Mutating a nanobody against an Activator of Hsp90 ATPase homologue

The target is the Activator of Hsp90 ATPase homologue 1/2-like C-terminal domain-containing protein from Alphaproteobacteria.

Target sequence: MTDAQAVESLSLELTRVFQATRENVFRAWVDKDELKHWWGPKGFNTEIDTFDATPGGAYRLCMRAPDDSEHWLHGEFKEISPHDFLSMTWIWEGGDMAGHEMLVSITFTAVGDATEIKLTHSNLPSEGAVTAHNEGWTSALECFQETITGSA

Starting nanobody, numbered sequentially rather than by an antibody scheme: QVQLVESGGGSVQAGGSLRLSCAASGNTSSLVVVGWFRQAPGKEREGVAALFLSSRSPYYADSVKGRFTVSLDNAKNTVYLQMNSLKPEDTALYYCAAFTYILWGGFFETRNYKYWGQGTQVTVSA

Modelled complex:
């Protein structure tokens, strides 16, 4: 326990509905062969180093920007409730937030034949980080929408 | 093709204020983030502040939080850096820079910025 974890953390929340079953939507988040096809903002290509989608399992990804720069991300899966809930730590390896641990949680809810996700990204270090991650998630989830529906 | 031109630099005593301007011209609709960097003699260029143009949300280096404010005048395609409570250690050549895609991290890594201005000098005397 440290004082640095106790106070005034910032978070964001996004809600999106996808025309796919909970099983299909959830699999795209825990199956590395599916995840690599949509992960990251538009124009990025994701390369998997480690991806052990089990409680306590580690993951490490490289998101390659359109200019070939590498943006490394790693963390640990915390809770995995198949088709219902997923949480993982989120640590950038470079940039101004390098080494700062955040938490991402996703709830998957059936809405008829579709799936609603509620994504929370917490322990963000600044308002700028909130905005940056909101922009990044918005773009990534648009990529996911295109992948899960087959739209280009 | 985007061109960035800084202005507003100068000399000021510690505790004073300056406002820097970064005027953008050309294909400015392609810009996603405008950032301010600075470089003191003998030091590496470091990030100071950044602004996400569509949301107008700012991001600041810890060393300037609470003292510097970044803002946008969209009608003039100009980003401002308001620098208050200036200290001698703020003395540097200040650059504006911009990039054209969404980033989740690395906002102050100079290699990510495609466009750079020429710099404007800020000198803060004790």
């Amino acid at each position: 326990m440290t004082d640095a974890q106790a106070v005034e953390s910032l978070s964001l929340e996004l809600t999106r509905v996808f025309q796919a079953t909970r099983e299909n939507v959830f699999r795209a988040w825990v199956d590395k062969d599916e995840l690599k096809h949509w992960w990251g903002p538009k124009g990025f290509n994701t390369e998997i180093d480690t991806f052990d989608a089990t409680p306590g399992g580690a993951y490490r990804l490289c998101m390659r920007a359109p200019d070939d720069s590498e943006h490394w991300l790693h963390g640990e899966f915390k809770e995995i409730s198949p088709h219902d809930f997923l949480s993982m730590t989120w640590i950038w390896e470079g940039g101004d937030m390098a080494g700062h641990e955040m938490l991402v949680s996703i709830t998957f809810t059936a809405v008829g034949d579709a799936t609603e996700i509620k994504l929370t990204h917490s322990n963000l270090p600044s308002e700028g980080a909130v905005t940056a991650h909101n922009e990044g998630w918005t773009s990534a989830l648009e990529c996911f929408q295109e992948t899960i529906t087959g739209s280009a | 093709q985007v061109q960035l031109v800084e202005s507003g630099g100068g000399s000021v005593q510690a505790g004073g204020s300056l406002r820097l301007s970064c005027a953008a011209s050309g294909n400015t609709s392609s810009l996603v983030v405008v950032g301010w960097f600075r470089q003191a003699p003998g030091k590496e260029r470091e990030g100071v502040a950044a602004l996400f143009l569509s949301s107008r949300s700012p991001y600041y280096a810890d060393s300037v939080k609470g003292r510097f404010t970044v803002s946008l005048d969209n009608a003039k395609n100009t980003v401002y850096l308001q620098m208050n409570s200036l200290k001698p250690e703020d003395t540097a050549l200040y650059y504006c820079a911009a990039f054209t895609y969404i980033l989740w991290g690395g906002f102050f890594e100079t290699r990510n910025y495609k466009y750079w201005g020429q710099g404007t000098q800020v000198t803060v005397s004790a």

All binding outcomes here are computed from predicted structures, and nothing is measured.

Does S54->A in CDR2 make the starting nanobody a weaker binder?

Result: Not weaker, just equivalent in the prediction. Neither serine nor alanine keeps a steady hold on the target, so the hydroxyl seems dispensable. The starting design remains the incumbent, the best so far, on which the next mutant is built.

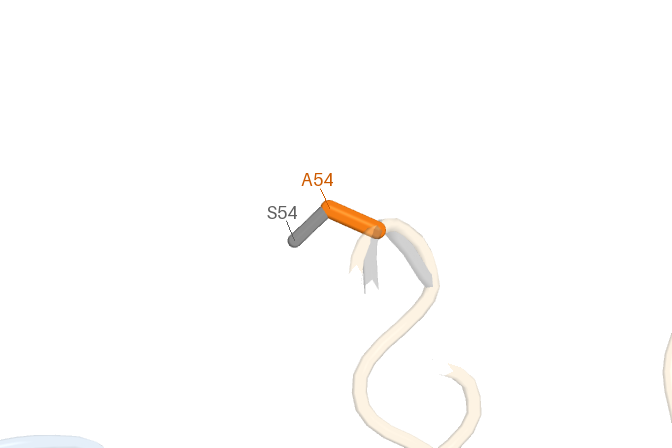
S54->A, with the old binder laid onto the new pose, the old side chain gray and the new orange; target residues, blue in close-ups, are too distant to appear. Here and below, any dashes link polar atoms that lie close in one sampled model; the discussion ignores those that don't recur across predictions.

What is F107->T in CDR3 likely to do to binding?

Result: Likely nothing, and the incumbent stays. Phenylalanine rests against target M97 and A132, whereas threonine only grazes G128 and A132, and binder E109 now lies near the similarly charged target D96. The ring's packing appears to bring little net benefit.

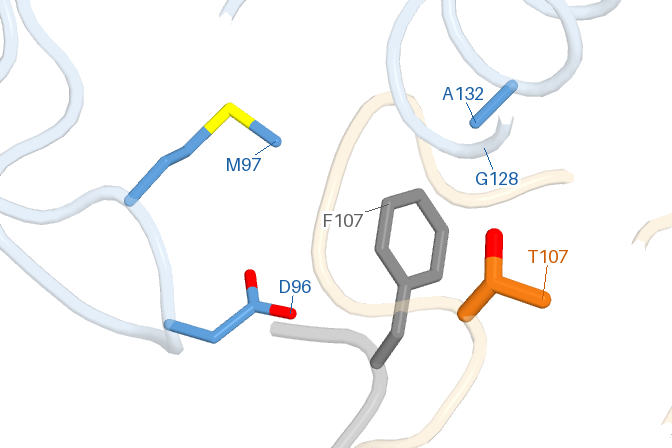
F107->T beside target D96, M97, G128 and A132.

How would F52->H + Y101->A + R111->N change the interaction with the target?

Result: It would greatly weaken predicted binding, and the mutant is dropped. In the incumbent, F52 of CDR2 lies against target T131 and A132. In CDR3, Y101 fits against target F44, A65, P66 and D67 and hydrogen-bonds to D67, while R111 has no stable partner. The mutant cannot be placed reliably. Losing the tyrosine is a plausible cause, but its effect is not isolated.

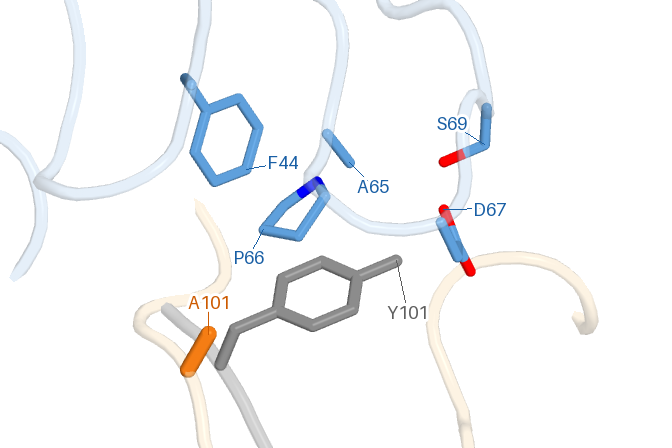
Y101->A with target F44, A65, P66, D67 and S69.

Is the nanobody a weaker binder with Y101->V + I102->Y + F107->R, all in CDR3?

Result: Yes, it is predicted to be far weaker, so the incumbent stands. Valine lacks the reach and hydroxyl of binder Y101, tyrosine adds bulk where I102 meets target P41 and E135, and arginine brings charge where F107 meets nonpolar side chains. Any of these could hurt, and the mutant's pose is too uncertain to show which.

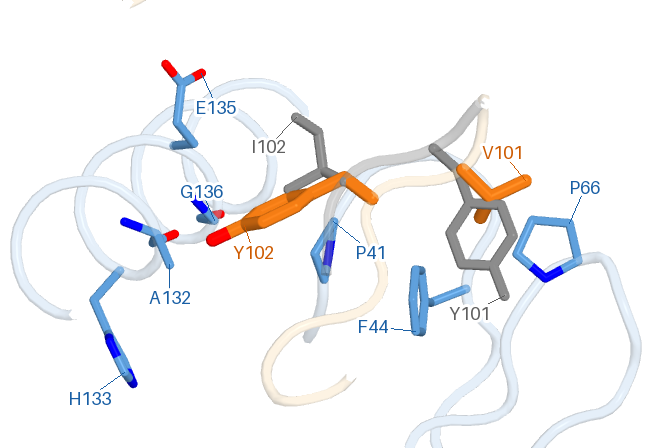
Y101->V and I102->Y laid onto the earlier pose, near target P41, F44, P66 and E135.

What is E109->G in CDR3 likely to do to binding?

Result: Likely nothing, and it is not kept. Glutamate touches target G95 and hydrogen-bonds to its backbone, while glycine merely brushes target D96. That bond may be worth little, or removing an acid near D96 may offset its loss.

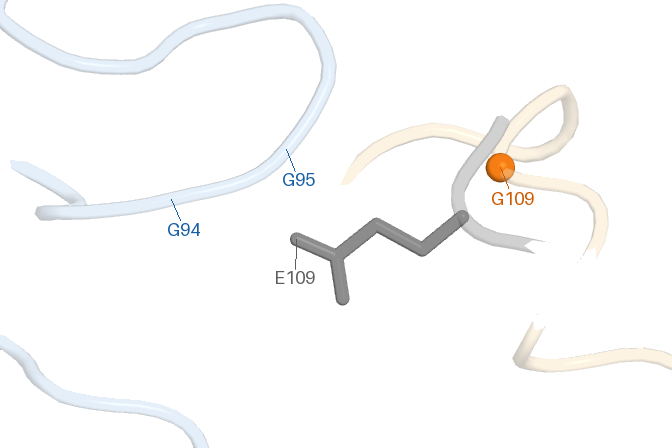
E109->G beside target G94 and G95.

How would F107->S change the interaction?

Result: It would strengthen predicted binding, and this mutant becomes the incumbent. Serine gives up the packing against target M97 and A132 and only skims D96. Framework K65 of the binder gains contact with target E127, though binder E109 sits near the acidic target D96. A small polar residue may let CDR3 settle better, but the contacts do not explain why threonine gives no similar gain.

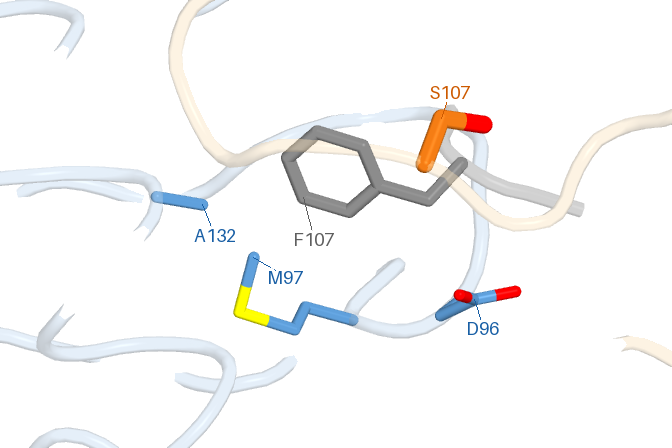
F107->S with target D96, M97 and A132.

Does Y59->L + G105->R + F108->D weaken binding?

Result: Yes, modelled binding is weaker, and the mutant is set aside. In CDR2, leucine keeps the tyrosine's contact with target G128 and adds T131. In CDR3, arginine replaces a glycine's faint contacts with a hydrogen bond to target H71 and packing against W92. However, binder position 108 goes from grazing target D96 to placing a negative charge beside it, and binder K65 loses target E127. Repulsion may outweigh the gains, though no single mutation can be blamed.

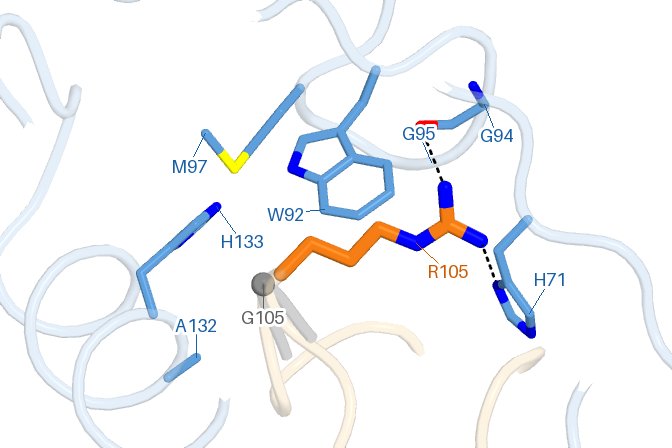
G105->R among target H71, W92, M97 and H133.

What is F52->W in CDR2 likely to do to binding?

Result: It is expected to diminish it, so the incumbent keeps phenylalanine. Both rings lie against T131, A132 and E135 on a target helix. Elsewhere, binder R111 gains a hydrogen bond to the backbone of target E70, and binder E109 is no longer close to target D96. These changes look harmless or helpful and leave the decline unexplained.

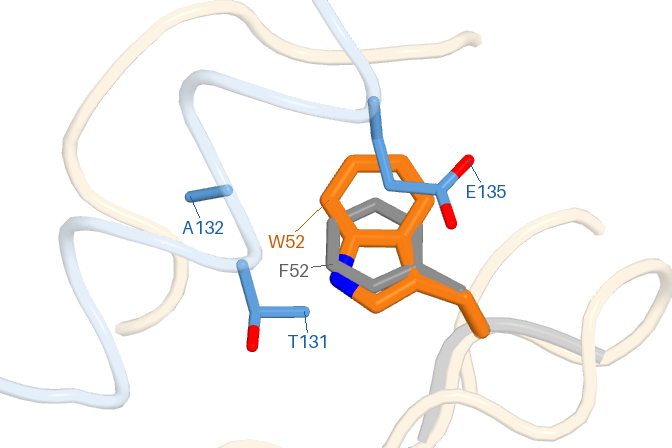
F52->W against target T131, A132 and E135.

How would N112->P in CDR3 change the interaction?

Result: It likely wouldn't change it, and the incumbent stays. Asparagine only skims target S69 and H71, and proline has no lasting contact, suggesting a tolerant position at the rim. Binder K65 loses target E127 at no evident cost.

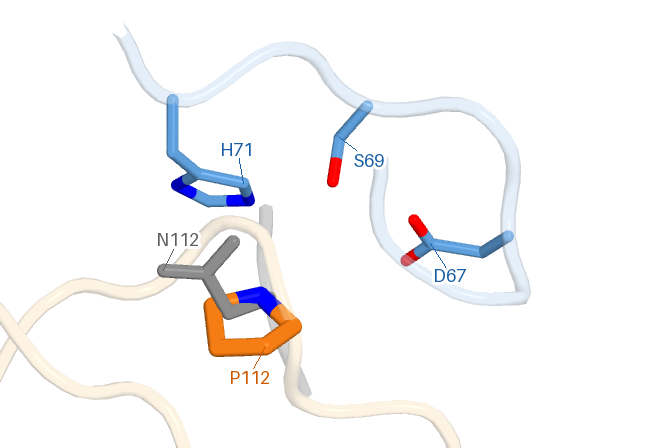
N112->P near target D67, S69 and H71.

Does F99->G in CDR3 make this a weaker binder?

Result: Not weaker; it is predicted to be stronger, in fact, and G99 joins S107 in the incumbent. Neither residue at position 99 steadily touches the target, and binder K65 again loses target E127, so the contacts do not explain the gain. Removing a bulky ring at the base of CDR3 may help the loop adopt a better shape.

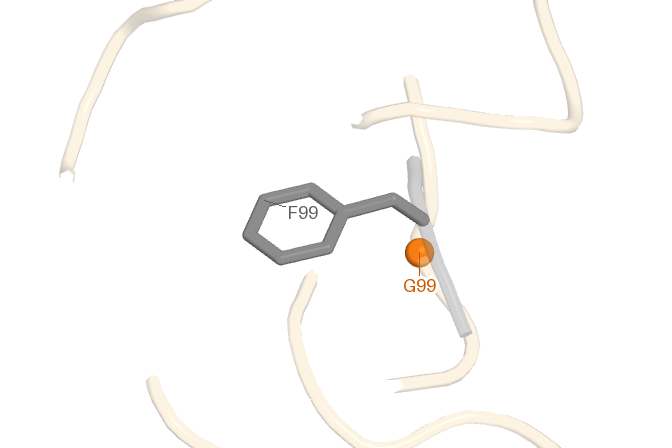
F99->G, with no target residue near enough to draw.

What is I102->P in CDR3 likely to do to binding?

Result: It is predicted to diminish it sharply, and it is discarded. Proline still meets target P41 and E135, as isoleucine does, but binder Y101 loses its packing against target D67, and binder L103 loses target H71. Proline restricts the backbone and lacks an amide hydrogen, so it probably shifts its neighbours out of place.

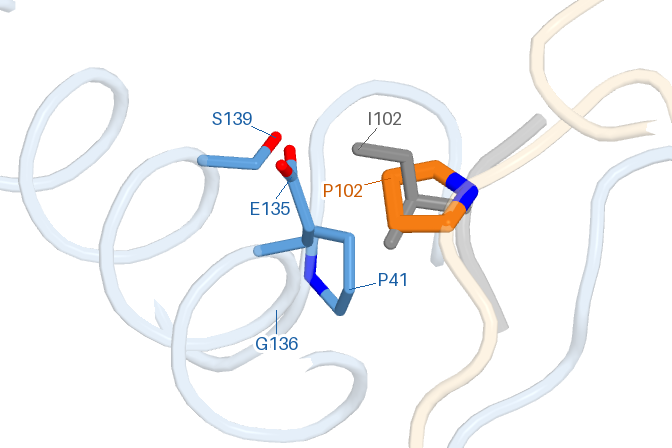
I102->P with target P41, E135, G136 and S139.

How would R56->G + S107->F + K114->N change the interaction?

Result: It would greatly weaken computed binding, leaving the incumbent in place. Binder positions 56 in CDR2 and 114 in CDR3 have no stable target contact before or after. Position 107 trades a light touch on target D96 for packing against A132, and binder E109 is no longer near D96. The decline fits the earlier preference for serine over phenylalanine, but removing positive charges could also matter against a site with acidic residues.

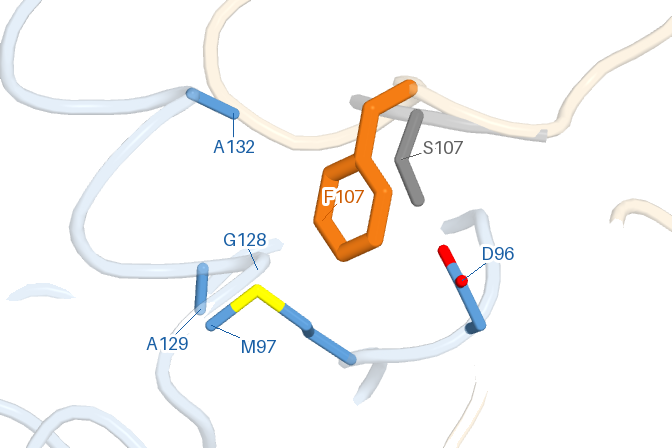
S107->F beside target D96, M97, G128, A129 and A132.

Is the nanobody a weaker binder with R111->T in CDR3?

Result: Not weaker, just equivalent as modelled, so the incumbent keeps arginine. The long side chain only grazes target D67, S69, E70 and H71, and threonine brushes D67 alone. Such loose contacts apparently contribute little.

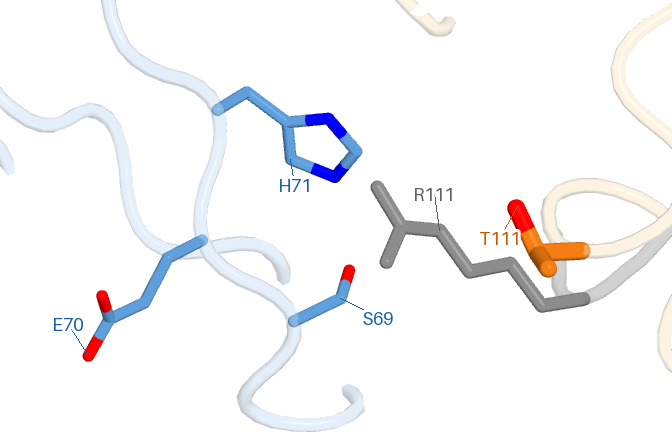
R111->T near target S69, E70 and H71.

What is V33->I + F52->W + S107->D likely to do to binding?

Result: It is predicted to enhance it, and all three mutations enter the incumbent. Where serine only brushes target D96, aspartate hydrogen-bonds to target S126 and the backbone of G128 and A129. These lie at the start of a helix, where exposed amide groups suit a negative side chain. Binder W52 keeps the phenylalanine's packing and adds a hydrogen bond to target T131, while position 33 in CDR1 has no steady contact either way. Binder E109 gains packing against target D96, and binder W104 loses target W39, G40 and A140. Capping the helix is an attractive explanation, especially as F52->W alone fares worse in an earlier background, but credit cannot be assigned separately.

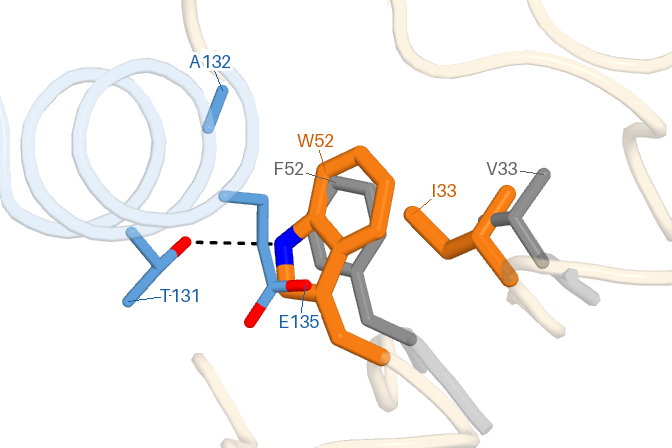
F52->W and V33->I, with target T131, A132 and E135.

How would L103->M in CDR3 change the interaction?

Result: It would weaken modelled binding, and leucine stays. Both side chains rest on target H71. Binder W104 gains a backbone hydrogen bond to target H133, but binder W52 loses its packing against target T131, and binder D107 trades its hydrogen bond to target G128 for simple contact. The longer, more flexible methionine may nudge the nanobody out of its fit along the helix.

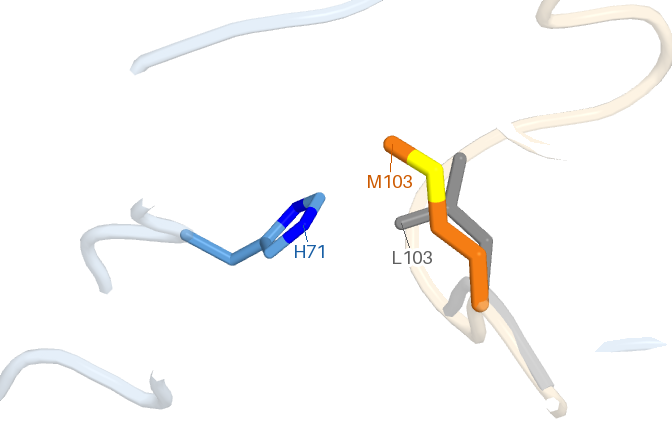
L103->M against target H71.

Does Y59->W in CDR2 make the nanobody a weaker binder?

Result: Yes, a far weaker one in the prediction, and the incumbent stands. Either ring lies against target G128, and binder W104 regains target A140, but binder D107 loses its hydrogen bonds to target S126 and the backbone of G128. The larger ring may crowd the start of the helix and displace the aspartate.

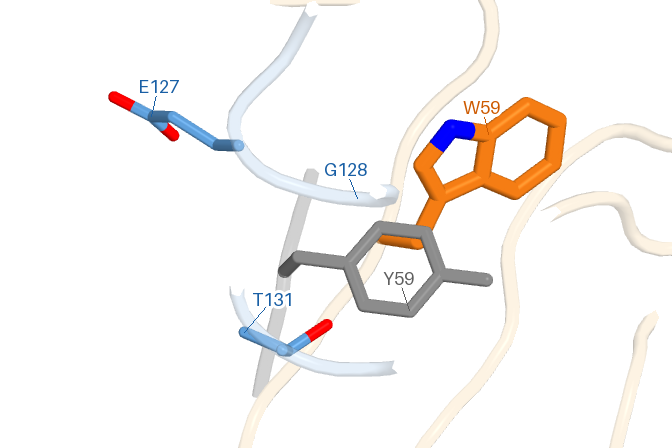
Y59->W beside target E127, G128 and T131.

The best design overall carries V33->I + F52->W + F99->G + F107->D relative to the start. It is predicted to bind far better than the starting nanobody, and its interface is modelled with confidence.

Final sequence: QVQLVESGGGSVQAGGSLRLSCAASGNTSSLVIVGWFRQAPGKEREGVAALWLSSRSPYYADSVKGRFTVSLDNAKNTVYLQMNSLKPEDTALYYCAAGTYILWGGDFETRNYKYWGQGTQVTVSA

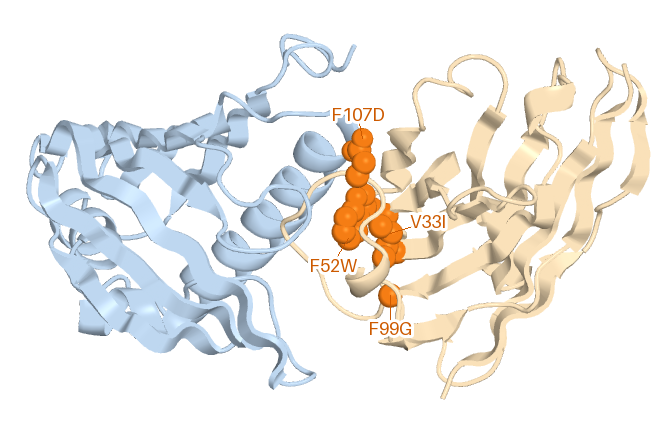
The whole final complex, with the target pale blue, the binder pale orange and the side chains that differ from the start as orange spheres.

The predictions favor a CDR3 with an aromatic and aliphatic core. Binder Y101 lies against target F44 and A65 to D67, hydrogen-bonding to D67 and S69. Binder I102 meets target P41 and E135, and binder L103 rests on target H71. Binder W104, never mutated here, nestles among target P41, M63, W90, W92, H133, G136 and W137.

Along the target helix, they favor a short polar side chain at binder position 107, with aspartate bonding to target S126, G128 and A129 in the best design. Tyrosine suits binder position 59, and an aromatic ring at 52 covers target T131, A132 and E135, although tryptophan comes out ahead only together with I33 and D107. Binder S55 and K65 supply polar partners for target E135 and E127, respectively. Glycine is favored over phenylalanine at binder position 99, while 54, 109, 111 and 112 tolerate the single mutations tried.

The predictions disfavor proline at binder position 102, methionine at 103 and tryptophan at 59, each of which keeps its own contacts while others are lost. Less certainly, since the evidence comes from combined mutations, they also argue against shrinking Y101 or placing an acid at 108 beside target D96.